Antibody mutations at the surface of a RimI-like acetylase

A histidine at the end of a target helix is the centrepiece of this site, with loops from both antibody chains gathered around it. The target is a ribosomal protein S18 acetylase RimI-like enzyme, and the binder is an Fv. All structures and binding changes here come from computational modelling, not measurement.

Target sequence: MTIMAPLGYELAAGIPSVDDYVRLRVAAGLGGRTQEAAAAGLPNTWFGVLVAHQKEVVGMGRIIGDGGCFFQIVDMAVDPRHQGKGLGQCIMRALVEHLKAHAPDSAYISLIAVRRAQSLYERFGFRPTRGLGMSLDLS

Starting design: VH: QVQLVQSGAEVKKPGASVKVSCKAFGYTFTSHDIHWVRQAPGQGLEWVGWIVPYTGKTNYAQKFQGRVTMTRDTSISTAYMELSRLRSDDTAVYYCARFVRPGMLFDIWGQGTMVTVSS VL: DIQMTQSPSSVSASVGDRVTIACRASESRLSQLNWYQQRPGKAPQLLIYATSRLASGVPSRFSGSGSGTDFTLTINSLQPEDFATYYCQQYSFNIVTFGGGTKLEIK

The predicted pose of the binder on its target:
């Protein structure tokens, strides 16, 4: 199945540069990561998707995981200047199609949804978990 | 030592089929996709397709759709590529290669299998 | 499907020369571009990944650059072992595409 970006945008498999990653997280309101953390983490991406507008990276999404049992969609971000144009949907379609083609049948696939994006993720079959999501802050 | 070892050279007539094997050593076979790439004498690299060893799912280049079948046997860490209805222009060296993420690259290649199709 | 065009198709050069090989994508892409070296009679070997990062054991005389549709491989003081064929490669949506190759020959 062909994954198409809206007119004027290009969708590609890839990992953002550290600079683009940090910029997009901040621009999309996801909070920062240090340059060092991004440099250490991005190479461990299982599969990543980028959206470009006129050679500028304006959207991203990533899958991290062990390649077998557990996968997580992280870093779903679209530059505010380009939101409302279906970019989040095309990123999600690319990520989910890749999981369907390459992940084992028993894989557990998760994400943490901000409220405004819940309907997007539900279109791809994500549902609230039966268990409680929990997090730890190391600061 | 990580390596991919392929089956030996084959000579075939037009209309026949060939099945090339690719055995993985030194890593967990099911952890990486296996791609097949061919190279006709004096020509460039041509991607044929991939198989996901864990699931058995495949994707083939459009040129080969309907003539190629990729399979694997995880119990012996071996991938296979079968090409049917052979033509003289299928004469090539056929490589298997280990696909790596991130990077979307091939870090380990088999030694290649020469398939010669002649009447 | 994305077409990858390499130029030149062949180049003759001398030991010590600087050589630049180009790879152009038919569509603007932000994906990583990889380069392989293939010596005569051998399987290809990874040379550069993610456009500009050297694979393990690759000498610093090799460099890669580019963005969008235009990518280059540069060799900054040819050595005898560098006479080989070079291929660019990208991956897009479950499909791999190689460039047509550039044969680097000794003058």
């Amino acid at each position: 199945m062909t994954i198409m970006a809206p007119l004027g945008y290009e969708l590609a498999a890839g990992i953002p540069s550290v600079d683009d990653y940090v910029r997009l997280r901040v621009a999309a309101g996801l909070g920062g990561r240090t340059q060092e953390a991004a440099a250490a983490g991005l190479p461990n991406t299982w599969f990543g998707v980028l959206v470009a507008h006129q050679k500028e990276v304006v959207g991203m999404g990533r899958i991290i995981g062990d390649g077998g049992c557990f996968f997580q969609i992280v870093d779903m971000a679209v530059d505010p200047r380009h939101q409302g144009k279906g970019l989040g949907q095309c990123i999600m379609r690319a990520l989910v199609e890749h999981l369907k083609a390459h992940a084992p049948d028993s894989a557990y696939i998760s994400l943490i949804a901000v409220r405004r994006a819940q309907s997007l993720y539900e279109r791809f079959g994500f549902r609230p978990t039966r268990g409680l999501g929990m997090s730890l802050d190391l600061s | 030592q990580v390596q991919l070892v392929q089956s030996g050279a084959e000579v075939k007539k037009p209309g026949a089929s060939v099945k090339v094997s690719c055995k993985a050593f030194g890593y967990t076979f099911t952890s990486h996709d296996i791609h097949w790439v061919r190279q006709a004498p004096g020509q460039g690299l041509e991607w044929v397709g991939w198989i996901v060893p864990y699931t058995g799912k495949t994707n083939y280049a459009q040129k080969f759709q309907g003539r190629v079948t990729m399979t694997r046997d995880t119990s012996i860490s071996t991938a296979y590529m079968e090409l049917s209805r052979l033509r003289s222009d299928d004469t090539a060296v056929y490589y298997c290669a280990r696909f790596v993420r991130p990077g979307m690259l091939f870090d380990i290649w088999g030694q290649g299998t020469m398939v010669t199709v002649s009447s | 499907d994305i077409q990858m065009t390499q130029s030149p198709s062949s180049v003759s050069a001398s030991v010590g020369d600087r050589v630049t090989i180009a790879c152009r994508a038919s569509e603007s892409r932000l994906s990583q571009l990889n380069w392989y070296q293939q010596r005569p009679g051998k399987a290809p070997q990874l040379l550069i990944y993610a456009t500009s990062r050297l694979a393990s054991g690759v000498p610093s005389r090799f460099s890669g650059s580019g963005s969008g549709t235009d990518f280059t491989l540069t060799i900054n003081s040819l050595q005898p072992e560098d006479f080989a064929t070079y291929y660019c490669q990208q991956y897009s949506f479950n499909i791999v595409t190689f460039g047509g190759g550039t044969k680097l020959e000794i003058k």

Numbering runs sequentially along each chain. The histidine is target H102, initially held by heavy D33, W50, V52 and R101 and by light N94. Each round is compared with the parent, meaning the best design so far.

1. Upon light R29Y, the complex is predicted to form less readily. The arginine hydrogen-bonds to the backbone of target L11, while the tyrosine variant has no reliable placement. A bulky, rigid ring may fit poorly beside this strand.

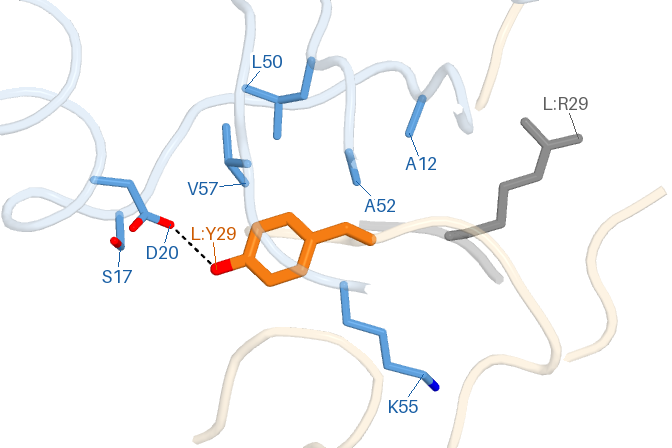
Light R29Y near target A12, L50 and A52, with the old side chain gray, the new one orange and target residues blue. Here and below, any dashes link polar atoms that lie close in one sampled model; some don't hold up in repeat predictions, and the text doesn't count them.

2. Under heavy M104R, the interaction is expected to be disfavoured. Methionine rests against target F47, and the arginine's position is uncertain. A charge is plausibly unwelcome at this hydrophobic contact.

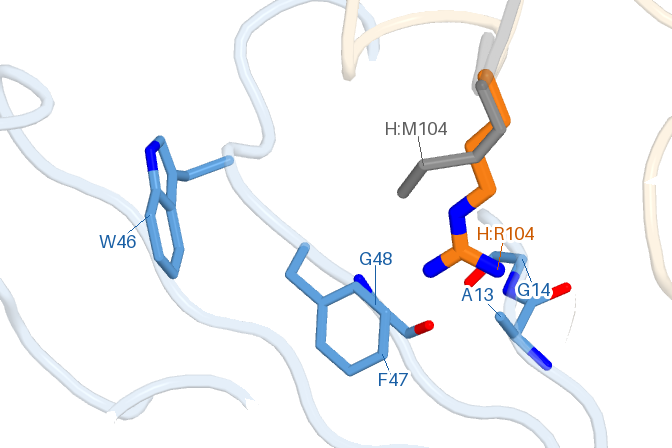
Heavy M104R, laid onto the parent's pose, near target A13, W46 and F47.

3. For heavy D33T, the computed affinity declines. The aspartate hydrogen-bonds to target H102. No dependable geometry emerges for threonine, which may lack the reach or charge to engage that ring.

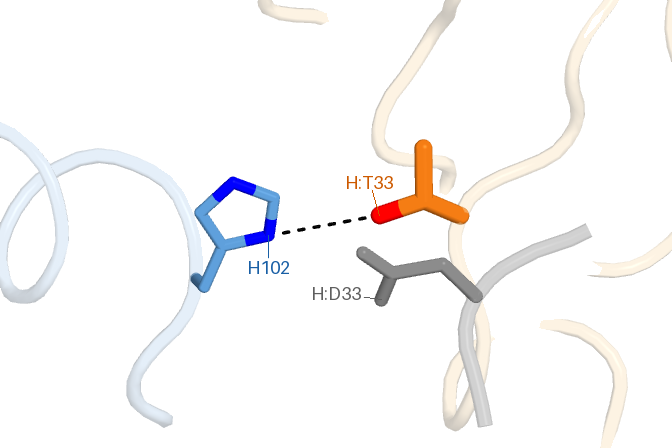
Heavy D33T beside target H102.

4. With heavy T55V, the binder is predicted to bind less avidly. Threonine only grazes target A101, A103 and P104, and valine, which swaps its hydroxyl for a methyl, cannot be placed reliably. These faint contacts do not explain the loss.

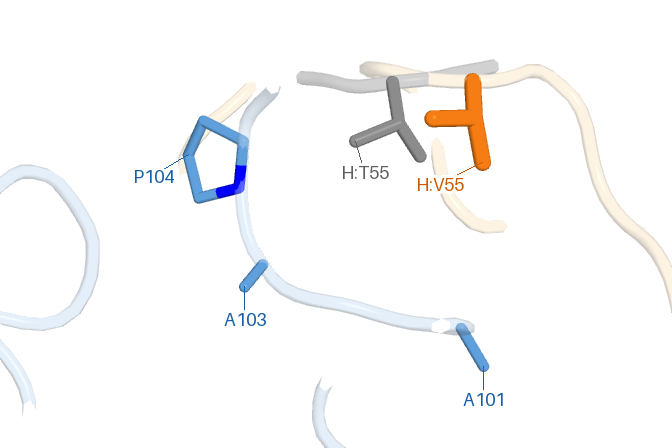
Heavy T55V near target A101, A103 and P104.

5. Upon heavy Y54W with light Y91F and F93P, the modelled complex forms less readily. In the parent, heavy Y54 meets target P104, light Y91 meets target A13, and light F93 covers target L11 and A12. The variant's binding mode is unclear. Proline removes an aromatic surface and constrains the loop, but any of the mutations could be responsible.

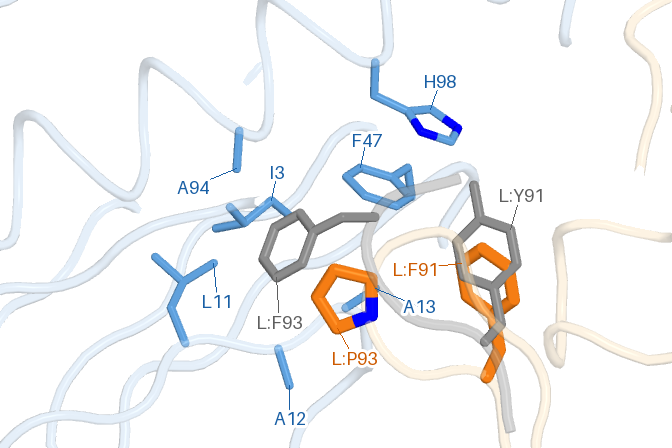
Light F93P and Y91F near target L11, A12, A13 and H98.

6. Under heavy V52S and P102A with light L30V, binding is predicted to be disfavoured. Heavy V52 leans on target H102, heavy P102 sits against target P43, and light L30 skims target A12. Each replacement trims nonpolar surface, a possible cost, but there is no trustworthy arrangement to inspect and their effects cannot be separated.

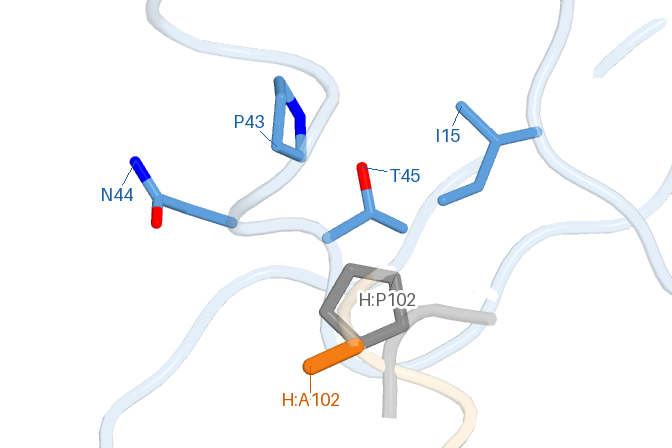
Heavy P102A near target I15, P43 and T45.

7. For light F93L, the predicted affinity falls. Phenylalanine lies across target L11 and A12, whereas leucine's contacts are unresolved. Since both are hydrophobic, the ring's size or flatness probably matters.

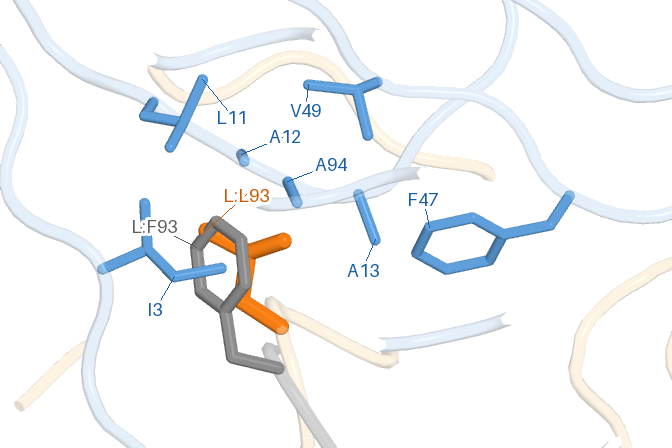
Light F93L near target I3, L11, A12 and F47.

8. With heavy W50Q, the binder is expected to hold the target less avidly. Tryptophan presses against target H102, and the model cannot settle where glutamine goes. A flexible amide is likely a poor substitute for a broad ring.

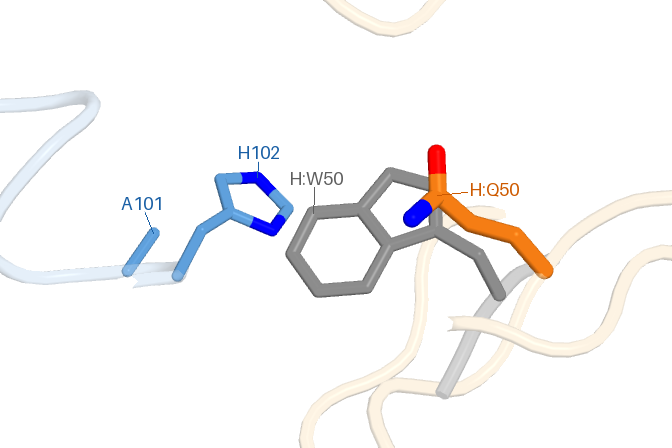
Heavy W50Q beside target A101 and H102.

9. Upon light R29I, the complex is predicted to form far more readily. The backbone hydrogen bond to target L11 disappears, and isoleucine merely brushes target A12. The gains lie elsewhere: heavy R101 hydrogen-bonds to the backbone of target W46, heavy P102 reaches target T45, and light S28 settles against target E10. A side chain more compact than arginine or tyrosine may let the whole Fv seat better. This becomes the parent.

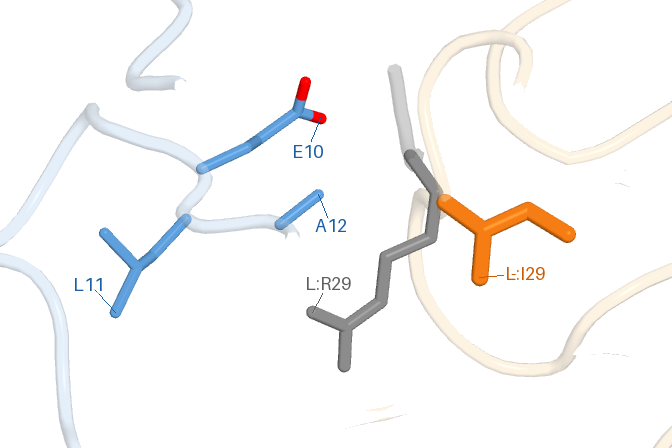
Light R29I near target E10, L11 and A12.

10. Under heavy W50V, the modelled interaction is strongly disfavoured. The ring that flanks target H102 is gone, and the variant docks without certainty. Taken with glutamine, this suggests that the position needs tryptophan's breadth and that hydrophobicity alone is insufficient.

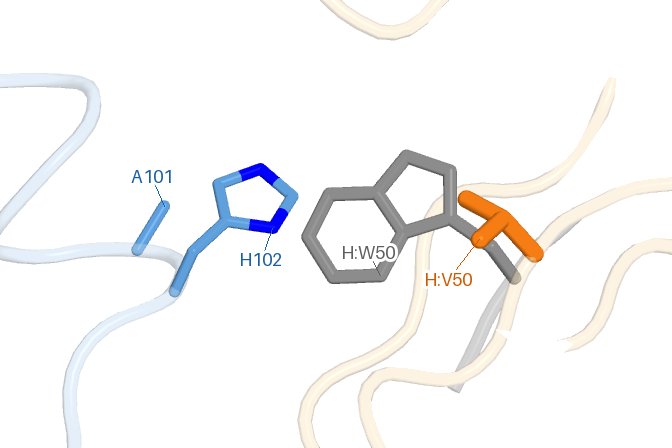
Heavy W50V beside target A101 and H102.

11. For light L30E, the computed affinity declines sharply. In the current parent, leucine nestles against target A12, L50 and A52, a nonpolar patch on the strands. Glutamate has no convincing placement, and burying its charge there would probably be costly.

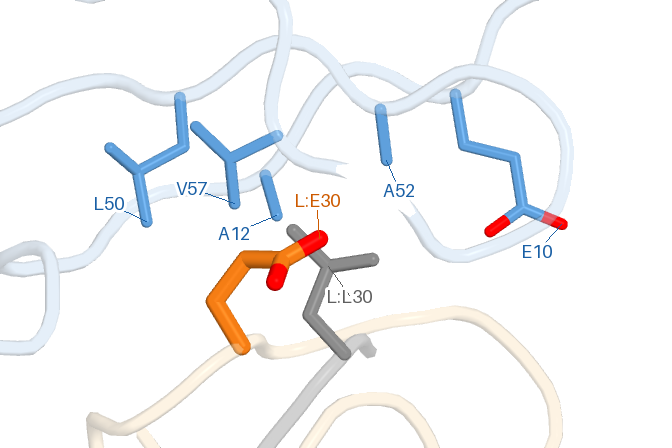
Light L30E near target E10, A12, L50 and A52.

12. With heavy Y54N, the binder is predicted to bind more avidly. Tyrosine lies against target P104, while asparagine makes only glancing contact with target G67, G68 and P104. The contacts do not account for the gain, though a small polar residue may be easier to accommodate beside these loops. The mutation is carried forward.

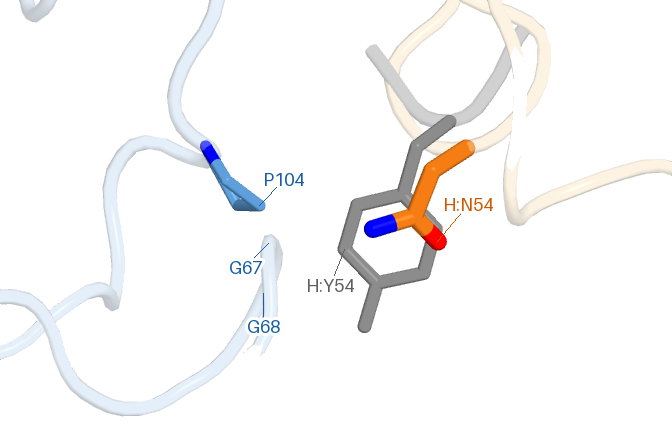
Heavy Y54N near target G67, G68 and P104.

13. Upon heavy P102H with light Y91S and F93V, the complex is expected to form far less readily. The heavy-chain proline touches target I15, P43 and T45, but histidine keeps only P43. Light S91 loses tyrosine's hydrogen bond to target H98 and scarcely reaches target A13. Light V93 gives up target L11, A12, A13 and A94, keeps F47, and meets E97 and H98, using its backbone to hydrogen-bond to the latter. The new contacts apparently fail to offset the losses, though no single mutation can be blamed.

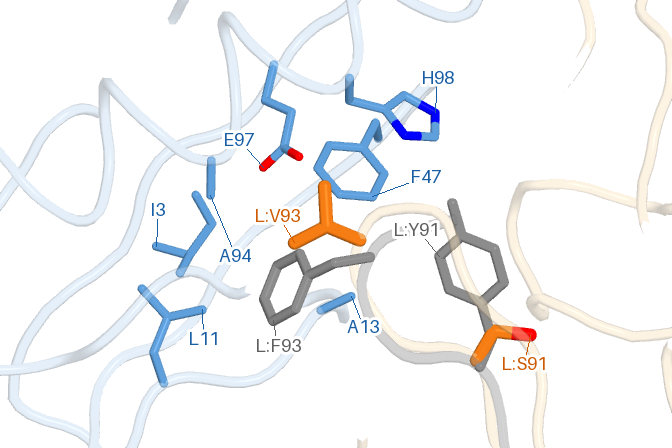
Light F93V and Y91S near target A13, F47, E97 and H98.

14. Under heavy M104L, the predicted interaction is essentially unaffected. Leucine keeps methionine's contact with target F47 and adds target A13, which light Q32 now also touches. Either hydrophobic side chain seems adequate, and the parent stays unchanged.

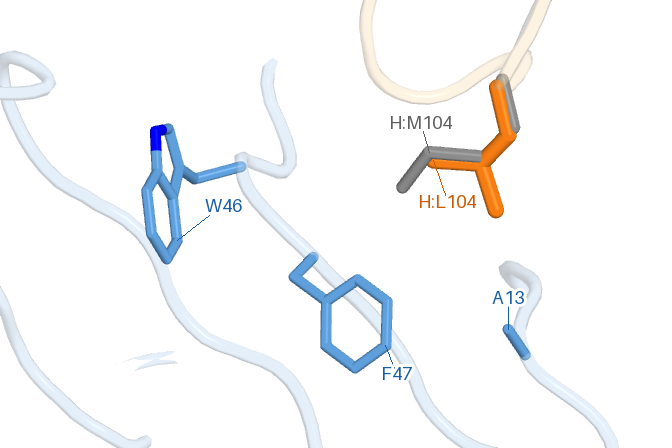
Heavy M104L near target A13, W46 and F47.

15. For heavy T55G and M104L with light S92N, the computed affinity improves. Glycine gives up threonine's contact with target P104, and leucine stays on target F47. Light S92 has no stable partner, whereas asparagine sits against target A12 and hydrogen-bonds to the backbone of target A13. Light Y91 leaves target A13 to lean on H98 and hydrogen-bond to H102, and light Q32 loses target G14. The new backbone bond is a plausible contributor, but only M104L has been tested alone. All three mutations enter the parent.

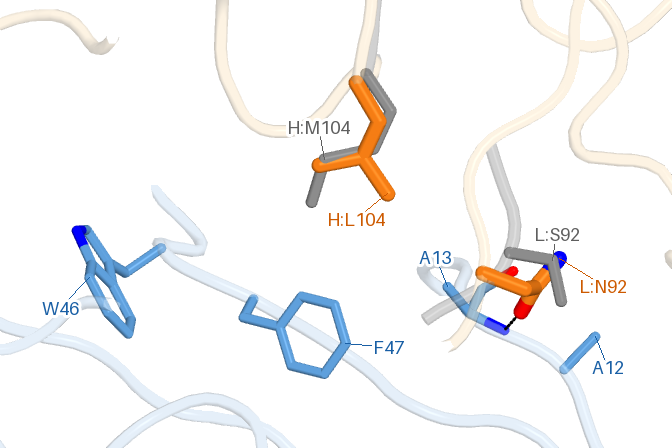
Heavy M104L and light S92N near target A12, A13, W46 and F47.

16. With heavy R101M, the binder is predicted to bind far less avidly. Methionine fits against target W46, H98 and H102, but loses arginine's hydrogen bonds to the histidines and the W46 backbone. Neighbouring heavy P102 also comes away from target I15, P43 and T45. Arginine's polar tip therefore appears to anchor the loop as well as grip the target.

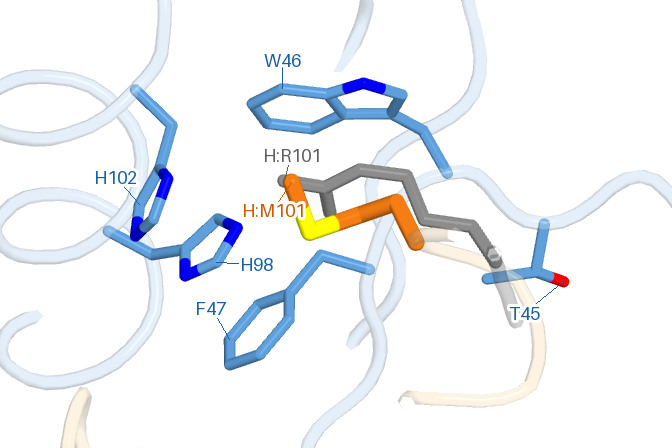
Heavy R101M near target W46, H98 and H102.

The best design comes from round 15 and is predicted to bind far better than the start. It carries heavy Y54N, T55G and M104L, plus light R29I and S92N.

Final design: VH: QVQLVQSGAEVKKPGASVKVSCKAFGYTFTSHDIHWVRQAPGQGLEWVGWIVPNGGKTNYAQKFQGRVTMTRDTSISTAYMELSRLRSDDTAVYYCARFVRPGLLFDIWGQGTMVTVSS VL: DIQMTQSPSSVSASVGDRVTIACRASESILSQLNWYQQRPGKAPQLLIYATSRLASGVPSRFSGSGSGTDFTLTINSLQPEDFATYYCQQYNFNIVTFGGGTKLEIK

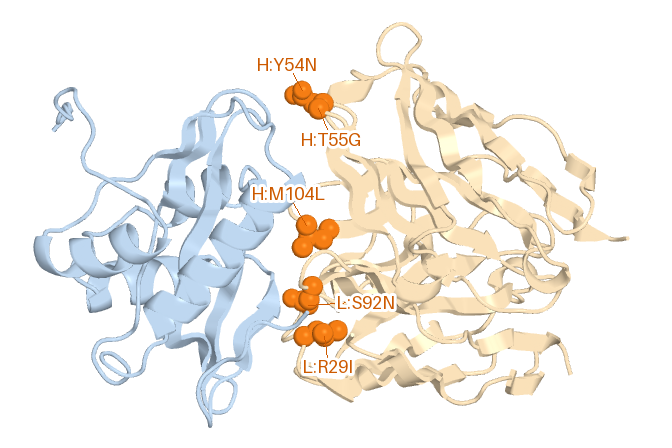
The whole final complex, with the target pale blue, the binder pale orange and side chains that differ from the start as orange spheres.

Around target H98 and H102, the predictions favour hydrogen-bonding partners backed by a large ring: heavy D33 and R101 and light Y91 and N94, alongside heavy W50. Nearby, heavy K57, never varied here, bonds to the target backbone and forms a salt bridge with target D105.

The target's nonpolar patches favour matching side chains: leucine at light 30 for target A12 and L50, phenylalanine at light 93 for target L11, and leucine or methionine at heavy 104 for target F47. Heavy P102 fits the loop around target P43, and light N92 bonds to the backbone of target A13, though neither position is tested alone.

At the margins, the predictions prefer isoleucine at light 29 and asparagine at heavy 54 to the larger residues tried. They argue against charge at light 30 or heavy 104, smaller replacements for heavy W50 or light F93, and removing the hydrogen bonds of heavy R101.